# A helical minibinder for the cysteine metabolism repressor

The binder covered a surface of the cysteine metabolism repressor from Bacillota formed by helices and a short loop. It combined arginines and tyrosines on the helices with an acidic side chain and exposed backbone in the loop.

Target sequence: MKLSTRGRYGLMAMYHLAENYGEGPLSVNYIAEAEDLSVAYLEQLFSRLKTRKLVKSIRGAQGGYVLARPPEEIAIGDVISALEGEMSFSCCSAEDEISCERGEACSAKSILDRIQAQVDSVLDSMTLADMRQ

Starting binder sequence: SDEEEALGADPEEDAFDARMEKKNPQRLREQYEDMIEFYAEKVEQAENNGADPEELAYKKRKHRKYQRKLKRFLARQAALQ

The two are predicted to dock like this:
Amino acid sequence: MKLSTRGRYGLMAMYHLAENYGEGPLSVNYIAEAEDLSVAYLEQLFSRLKTRKLVKSIRGAQGGYVLARPPEEIAIGDVISALEGEMSFSCCSAEDEISCERGEACSAKSILDRIQAQVDSVLDSMTLADMRQ
Amino acid sequence: SDEEEALGADPEEDAFDARMEKKNPQRLREQYEDMIEFYAEKVEQAENNGADPEELAYKKRKHRKYQRKLKRFLARQAALQ
């Protein structure tokens, strides 16, 4: 399992919003310059994050993006899910069970389910507030 | 087409791309690849949801725009080697 460039850049963008939380919106141009990303690319990342209600856009000359909730209320797992989709170790855990012929009989399912649970637990326990330190 | 490309042109984005190609071409490539994936997803969603023809056409133009940008980028990079 590997975090894509989209996931890394999205977390970096969210870090800027978390650091600035309570200080008003951050412009796309500011974040794009800070992270060396095109404005169009960063808007695409914010579109994904906005769809999952993790950020809000603010209109106007002083506009930009803000977090939808305080940093301590946004789990790292929520950000990764918005950018990468569901991350699963086994086909048996995926919503498309048709791709796995063995299902409950798969000899590796038990250990893979346990690994999945540990990863999910870690991602759900960490928040954007943990990045501010 | 030239007409389609002109309709999708963004001079500020083009200027950024030119600067980024000199500064960090691998980073520019990554951004193009992700934009292609993003718009491929948006086109598929619009087709599945029966979006109006203008909305679908816009997303298809954007998808082709970044495919074209990546193709030209790769050709330029190959010419440097």
């Amino acid at each position: 399992m590997k975090l894509s460039t989209r996931g890394r850049y999205g977390l970096m963008a969210m870090y800027h919003l978390a650091e600035n939380y309570g200080e008003g919106p951050l412009s796309v141009n500011y974040i794009a310059e800070a992270e060396d990303l095109s404005v169009a690319y960063l808007e695409q990342l914010f579109s994904r994050l906005k769809t999952r209600k993790l950020v809000k856009s603010i209109r106007g000359a002083q506009g930009g993006y803000v977090l939808a909730r305080p940093p301590e209320e946004i789990a790292i797992g929520d950000v990764i899910s918005a950018l990468e989709g569901e991350m699963s170790f086994s086909c048996c855990s995926a919503e498309d069970e048709i791709s796995c012929e063995r299902g409950e009989a798969c000899s590796a399912k038990s250990i893979l389910d346990r690994i999945q649970a540990q990863v999910d637990s870690v991602l759900d326990s960490m928040t954007l507030a943990d990045m501010r330190q | 087409s030239d007409e389609e490309e002109a309709l999708g042109a963004d001079p500020e984005e083009d200027a950024f791309d030119a600067r980024m190609e000199k500064k960090n071409p691998q980073r520019l490539r990554e951004q193009y690849e992700d934009m292609i994936e993003f718009y491929a997803e948006k086109v598929e969603q619009a087709e599945n949801n029966g979006a109006d023809p203008e909305e679908l056409a816009y997303k298809k133009r954007k998808h082709r725009k970044y495919q074209r940008k990546l193709k030209r980028f790769l050709a330029r990079q190959a010419a440097l080697q």

The binder's helix 2 lay over the target's Asp36–Ser38 loop, while its helix 3 ran past target Thr5, Arg6, Tyr9, Tyr41, Gln44 and Arg48. Every structure and outcome here came from prediction, not from an experiment. Each trial was compared with the parent, the best design up to that point.

## Helix 3 and the flanking loop

Trial 1 combined R27F, E30D and F38K on helix 3 and was predicted to impair binding greatly. In the parent, Arg27 hydrogen-bonded to the backbone of target Glu35 and Asp36, Glu30 to target Tyr9, and Phe38 rested against target Gln44 and Arg48. The variant could not be placed reliably, though a lysine facing Arg48 plausibly added repulsion.

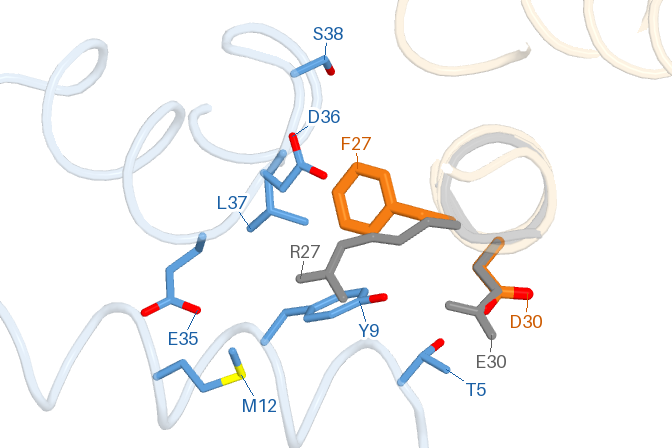
R27F and E30D overlaid on the parent's pose near target Thr5, Tyr9 and Asp36, with old side chains gray, new ones orange and target residues blue. Each close-up shows one of several predicted models, with close polar atoms joined by dashes; some don't hold up in repeat predictions, and the text doesn't count them.

Trial 2, M20K on helix 2 with M35F on helix 3, scored below the parent. Lys20 formed a salt bridge with target Asp36, but Arg27 lost its backbone hydrogen bonds there. Phe35 kept methionine's contacts with target Ala40 and Tyr41 but missed Gln44, perhaps because a rigid ring adapted less well.

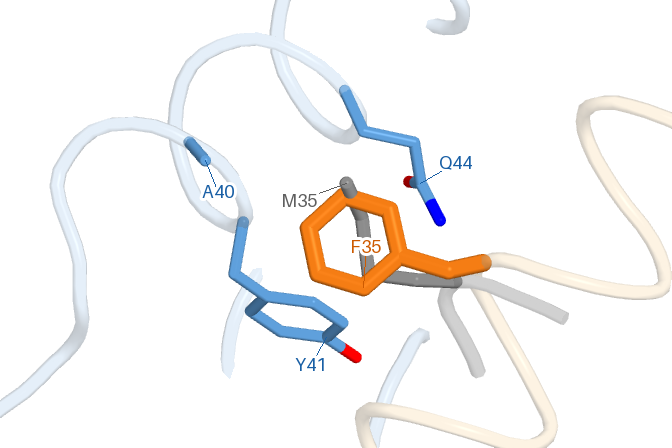
M35F beside target Ala40, Tyr41 and Gln44.

Trial 3 made D34N and E41P on helix 3, for a predicted loss. Neutral Asn34 still hydrogen-bonded to target Tyr41 and reached Thr5, but gave up aspartate's salt bridge to Arg6 and hydrogen bond to Gln44. Pro41 removed the bridge to target Arg48 and may also have strained the helix.

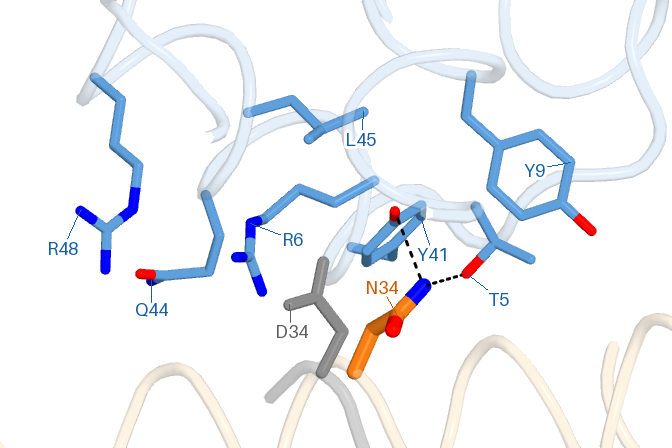
D34N among target Thr5, Arg6, Tyr41 and Gln44.

In trial 4, D34L and E37K were predicted to bind far worse. Both original acids had paired with target Arg6. No dependable pose emerged, but replacing them with a hydrophobic group and a positive charge probably left that arginine poorly matched.

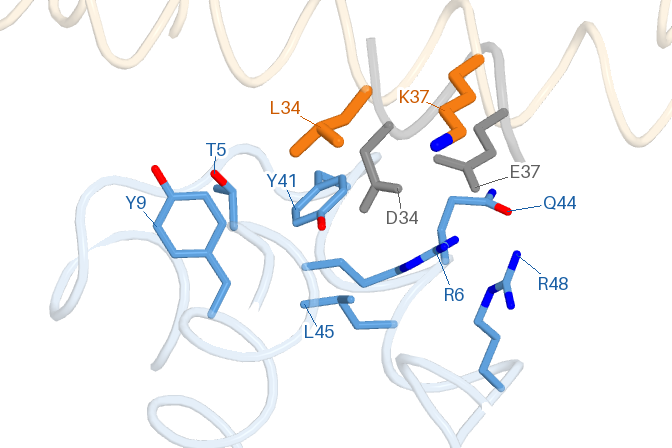
D34L and E37K near target Arg6 and Tyr41.

Trial 5, R27I with F38E, underperformed in silico. Ile27 kept contact with target Tyr9 but could not donate arginine's hydrogen bonds to the loop. Glu38 traded aromatic packing against target Arg48 for a salt bridge, while Asp34 lost its hydrogen bond to target Gln44.

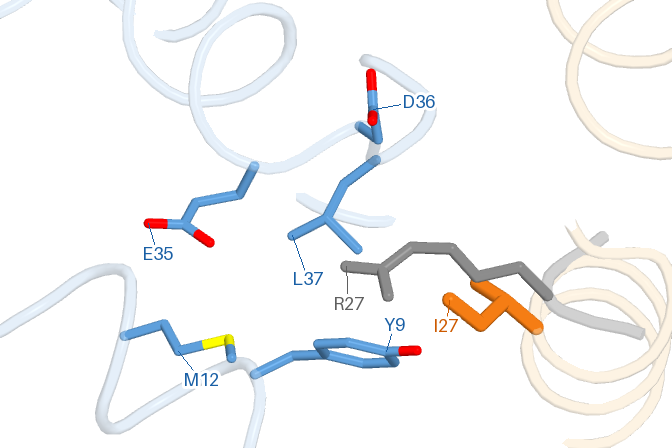
R27I near target Tyr9, Glu35 and Asp36.

Trial 6 paired K23Y on helix 2 with D34H and produced a large predicted loss. The parent's Lys23 and Asp34 had formed salt bridges with target Asp36 and Arg6, respectively. Neither replacement offered the same charge, but the pose was too uncertain to apportion the effect.

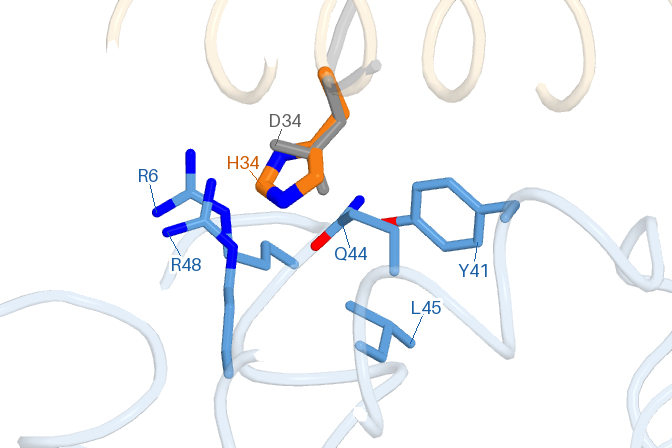
D34H overlaid on the parent's pose near target Arg6, Tyr41 and Gln44.

Trial 7 introduced M35L, E37Q and E41G and was predicted to impair binding. Leu35 preserved methionine's packing partners. Gln37 reduced the salt bridge with target Arg6 to a hydrogen bond, and Gly41 left target Arg48, which paired with Asp34 instead. Lost charge and glycine's low helix propensity were plausible causes.

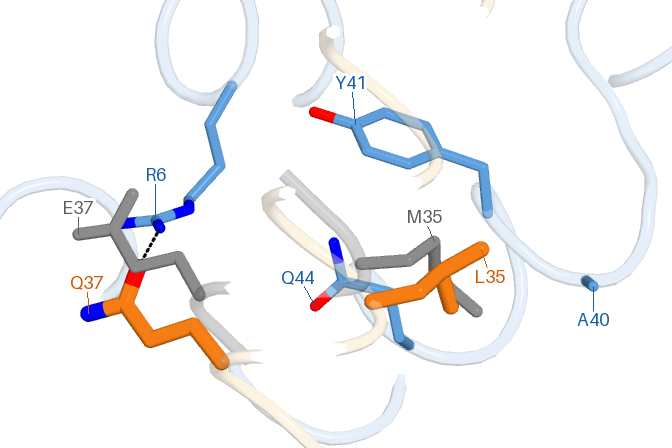
M35L and E37Q near target Arg6, Ala40, Tyr41 and Gln44.

## The Asp36 loop and its neighbors

Trial 8, F16Y and M20F on helix 2, scored below the parent. Phe16 had covered target Asp36, Leu37 and Ser38, whereas Tyr16 shifted toward Ala32, Glu33 and Val39. Phe20 lay against target Asp36 and Leu37, suggesting that its bulk displaced the neighboring ring.

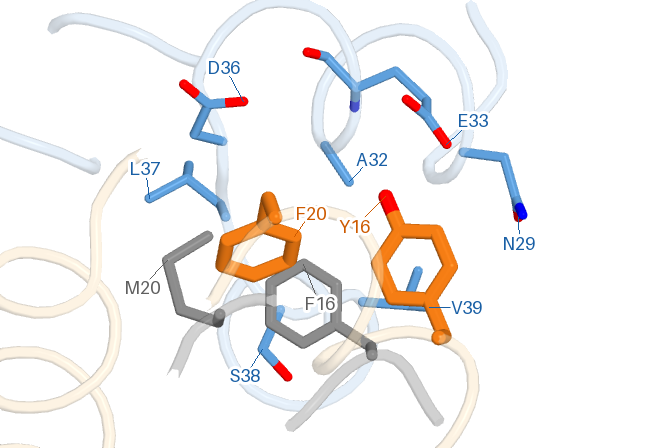
F16Y and M20F along target Ala32, Glu33 and Asp36–Val39.

Trial 9, R27M and R29Q on helix 3, was predicted to improve binding and became the parent. Met27 retained contact with target Tyr9 while giving up the loop hydrogen bonds, and position 29 made no lasting contact before or after. Binder Arg19 gained a salt bridge to target Asp36, and Glu30 switched its hydrogen bond from target Tyr9 to Thr5. Isoleucine had also retained the Tyr9 contact in trial 5, so that alone did not explain the gain.

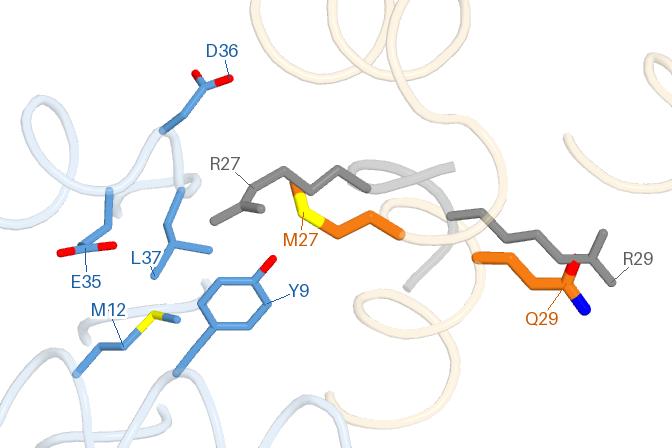
R27M and R29Q, with target Tyr9 and Glu35–Leu37.

Trial 10 made E37Y and F38Y and scored far below the new parent. Tyr37 abandoned the salt bridge with target Arg6 and only grazed Arg48. Tyr38 stayed against target Gln44 and Ser47 but lost Arg48, so both arginines appeared less well accommodated.

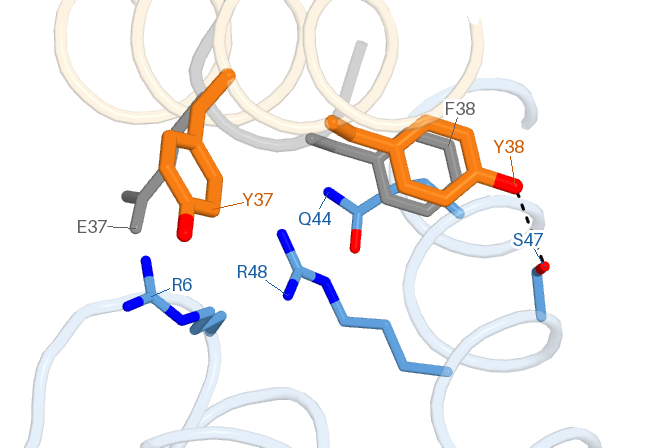
E37Y and F38Y near target Arg6, Gln44, Ser47 and Arg48.

Trial 11, E13R and F16I on helix 2, was predicted to bind much worse. Glu13 had only brushed target Ala40, while Phe16 covered the loop. The variant had no trustworthy placement, but branched isoleucine may have been a poor substitute for the flat ring.

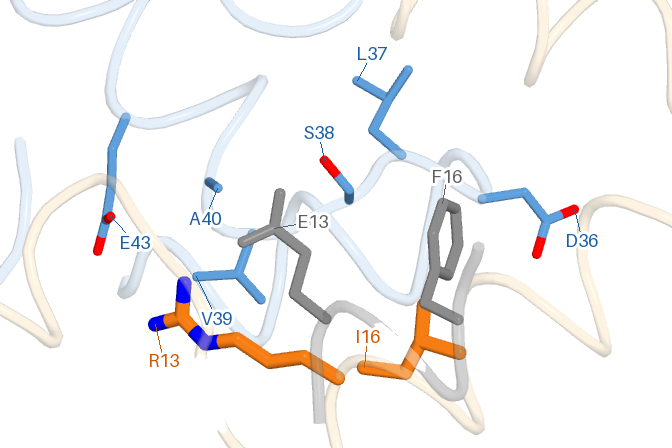
E13R and F16I near target Asp36–Ala40.

## The Thr5 and Tyr41 surface

Trial 12 combined E30Q and Q31D on helix 3 with Y66N on helix 4, for a large predicted loss. Glu30 had bridged to target Arg8, Gln31 had leaned on target Tyr41, and Tyr66 had skimmed target Ala40. The binding mode became uncertain, possibly because position 30 lost its charge and position 31 became shorter and acidic.

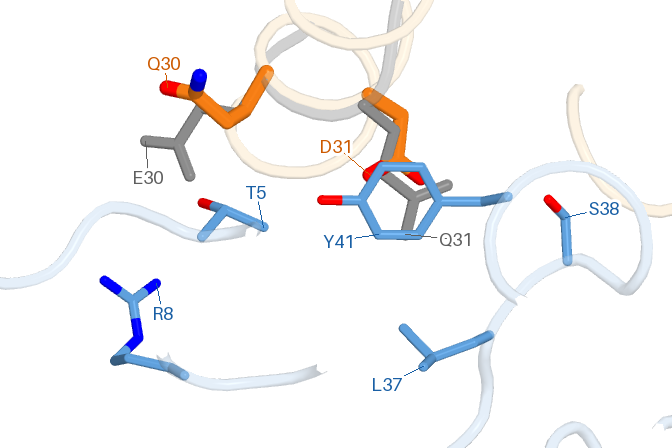
E30Q and Q31D overlaid on the parent's pose near target Thr5, Arg8 and Tyr41.

Trial 13, F16Y, D34H and K42E, outperformed the parent in silico and replaced it. Tyr16 stayed over the loop and hydrogen-bonded to the backbone of target Asp36 and Ser38. His34 gave up aspartate's salt bridges but nestled among target Thr5, Arg6, Tyr9 and Tyr41. On helix 3, Glu42 replaced a marginally engaged lysine, bonding to target Gln44 and pairing with Arg48. Given trials 6 and 8, the value of histidine and tyrosine seemed to depend on context.

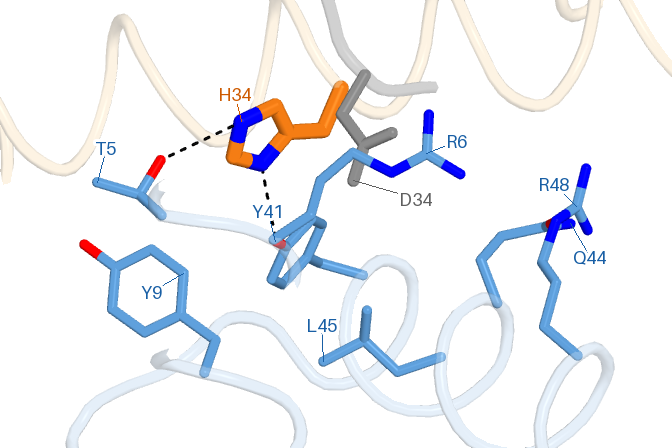
D34H among target Thr5, Arg6, Tyr9 and Tyr41.

Trial 14, S1G and Y16F, was predicted to impair binding. Position 1, at the binder's tip, stayed clear of the target. Phe16 kept the loop packing but lacked the hydroxyl for backbone hydrogen bonds, the likelier cost in this parent.

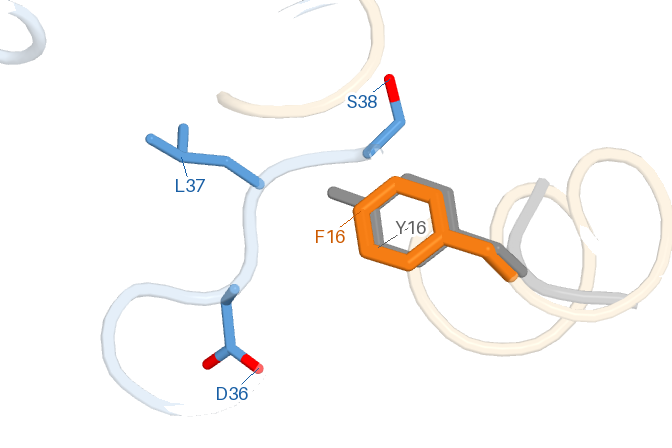
Y16F over target Asp36, Leu37 and Ser38.

Trial 15, E13R with M35H, underperformed by a wide margin in silico. Met35 had lain across target Ala40, Tyr41 and Gln44, a patch that polar histidine may have suited poorly. No reliable pose was found, and E13R, shared with trial 11, could also have been responsible.

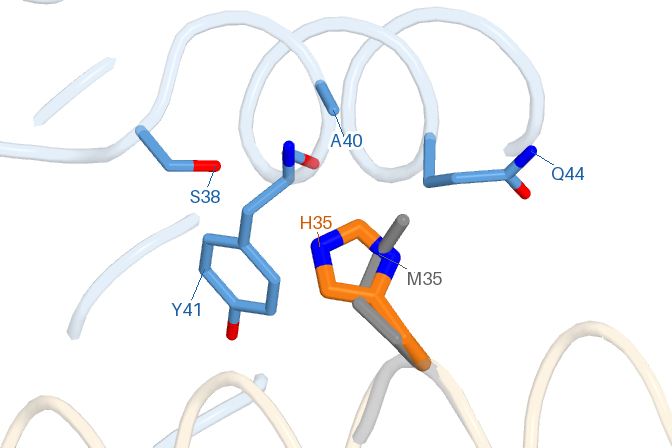
M35H overlaid on the parent's pose near target Ala40, Tyr41 and Gln44.

Trial 16, Y16F, M20L and H34D, gave a predicted gain and was carried forward. Phe16 again lost the hydrogen bonds, but Leu20 settled against target Asp36, which methionine had only grazed. Asp34 kept histidine's hydrogen bonds to target Thr5 and Tyr41 and added one to the Arg6 backbone. Glu30 also regained its bridge to target Arg8. Together these may have outweighed the missing hydroxyl.

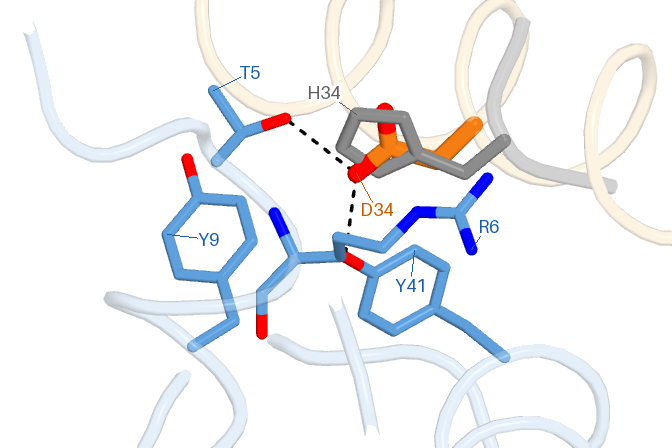
H34D among target Thr5, Arg6, Tyr9 and Tyr41.

Trial 17, R19K on helix 2 with D34S, scored below this parent. Neither residue at position 19 held a lasting target contact. Ser34 kept the hydrogen bond to target Tyr41 but lost those to Thr5 and the Arg6 backbone, suggesting that a small hydroxyl could not replace the carboxylate.

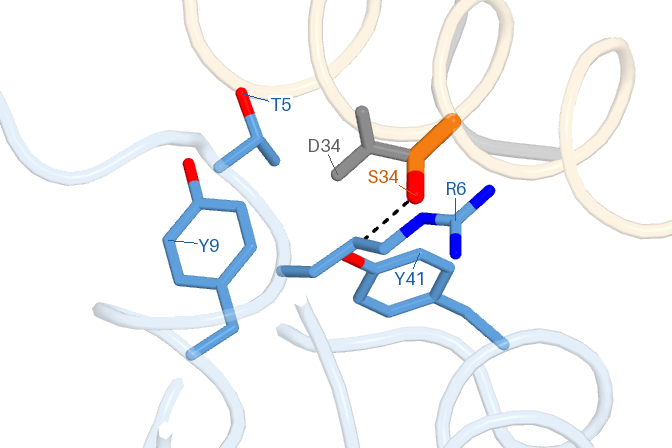
D34S near target Thr5, Arg6 and Tyr41.

In trial 18, M27K, E30D and M35L were predicted to bind worse. Lys27 added a hydrogen bond to the backbone of target Glu35, and Leu35 kept methionine's partners. Asp30, however, lost glutamate's bonds to target Arg8 and Tyr9, probably through shorter reach. Asp34 also exchanged its Thr5 and Arg6 backbone bonds for a salt bridge to target Arg6.

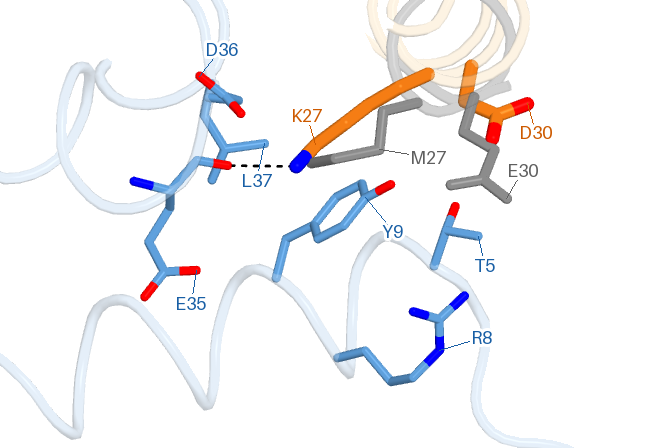
M27K and E30D near target Thr5, Arg8, Tyr9 and Glu35.

## What the target favored

The best design came from trial 16 and differed from the start by M20L, R27M, R29Q and K42E. It was predicted to bind far better than the start, with a confidently modelled interface.

Final binder sequence: SDEEEALGADPEEDAFDARLEKKNPQMLQEQYEDMIEFYAEEVEQAENNGADPEELAYKKRKHRKYQRKLKRFLARQAALQ

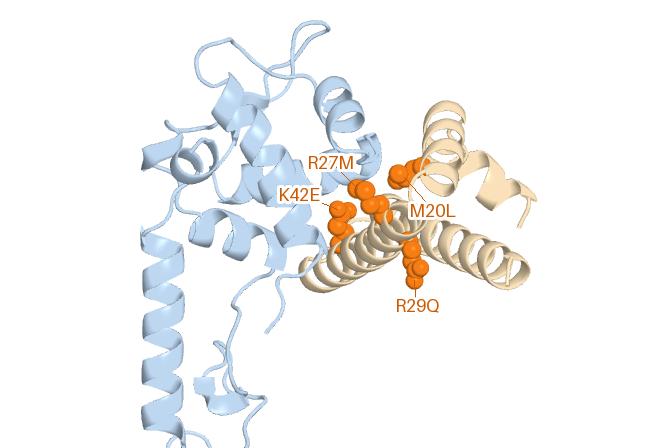
The final complex, with the target pale blue, the binder pale orange and side chains differing from the start as orange spheres.

No trial isolated a single mutation, so these preferences were inferences. The predictions favored acids facing the target's arginines: long Glu30 for Arg8, Glu37 for Arg6, and Glu41 for Arg6 and Arg48. Position 34 suited a side chain able to hydrogen-bond to both target Thr5 and Tyr41, aspartate or sometimes histidine, while binder Glu42 and Tyr39 engaged target Gln44.

Over the target loop, the predictions favored an aromatic ring at position 16, leucine at 20, Lys23 paired with target Asp36, and Gln31 bonded to the backbone. Flexible Met27 and Met35 covered target Tyr9 and Tyr41, respectively, with Phe38 lying between target Tyr41 and Arg48.

The predictions disfavored combinations that put lysine opposite the arginines, shortened or neutralized Glu30, removed the acid at 37, placed proline or glycine at 41, introduced rings at 20 or 35, or added arginine at 13.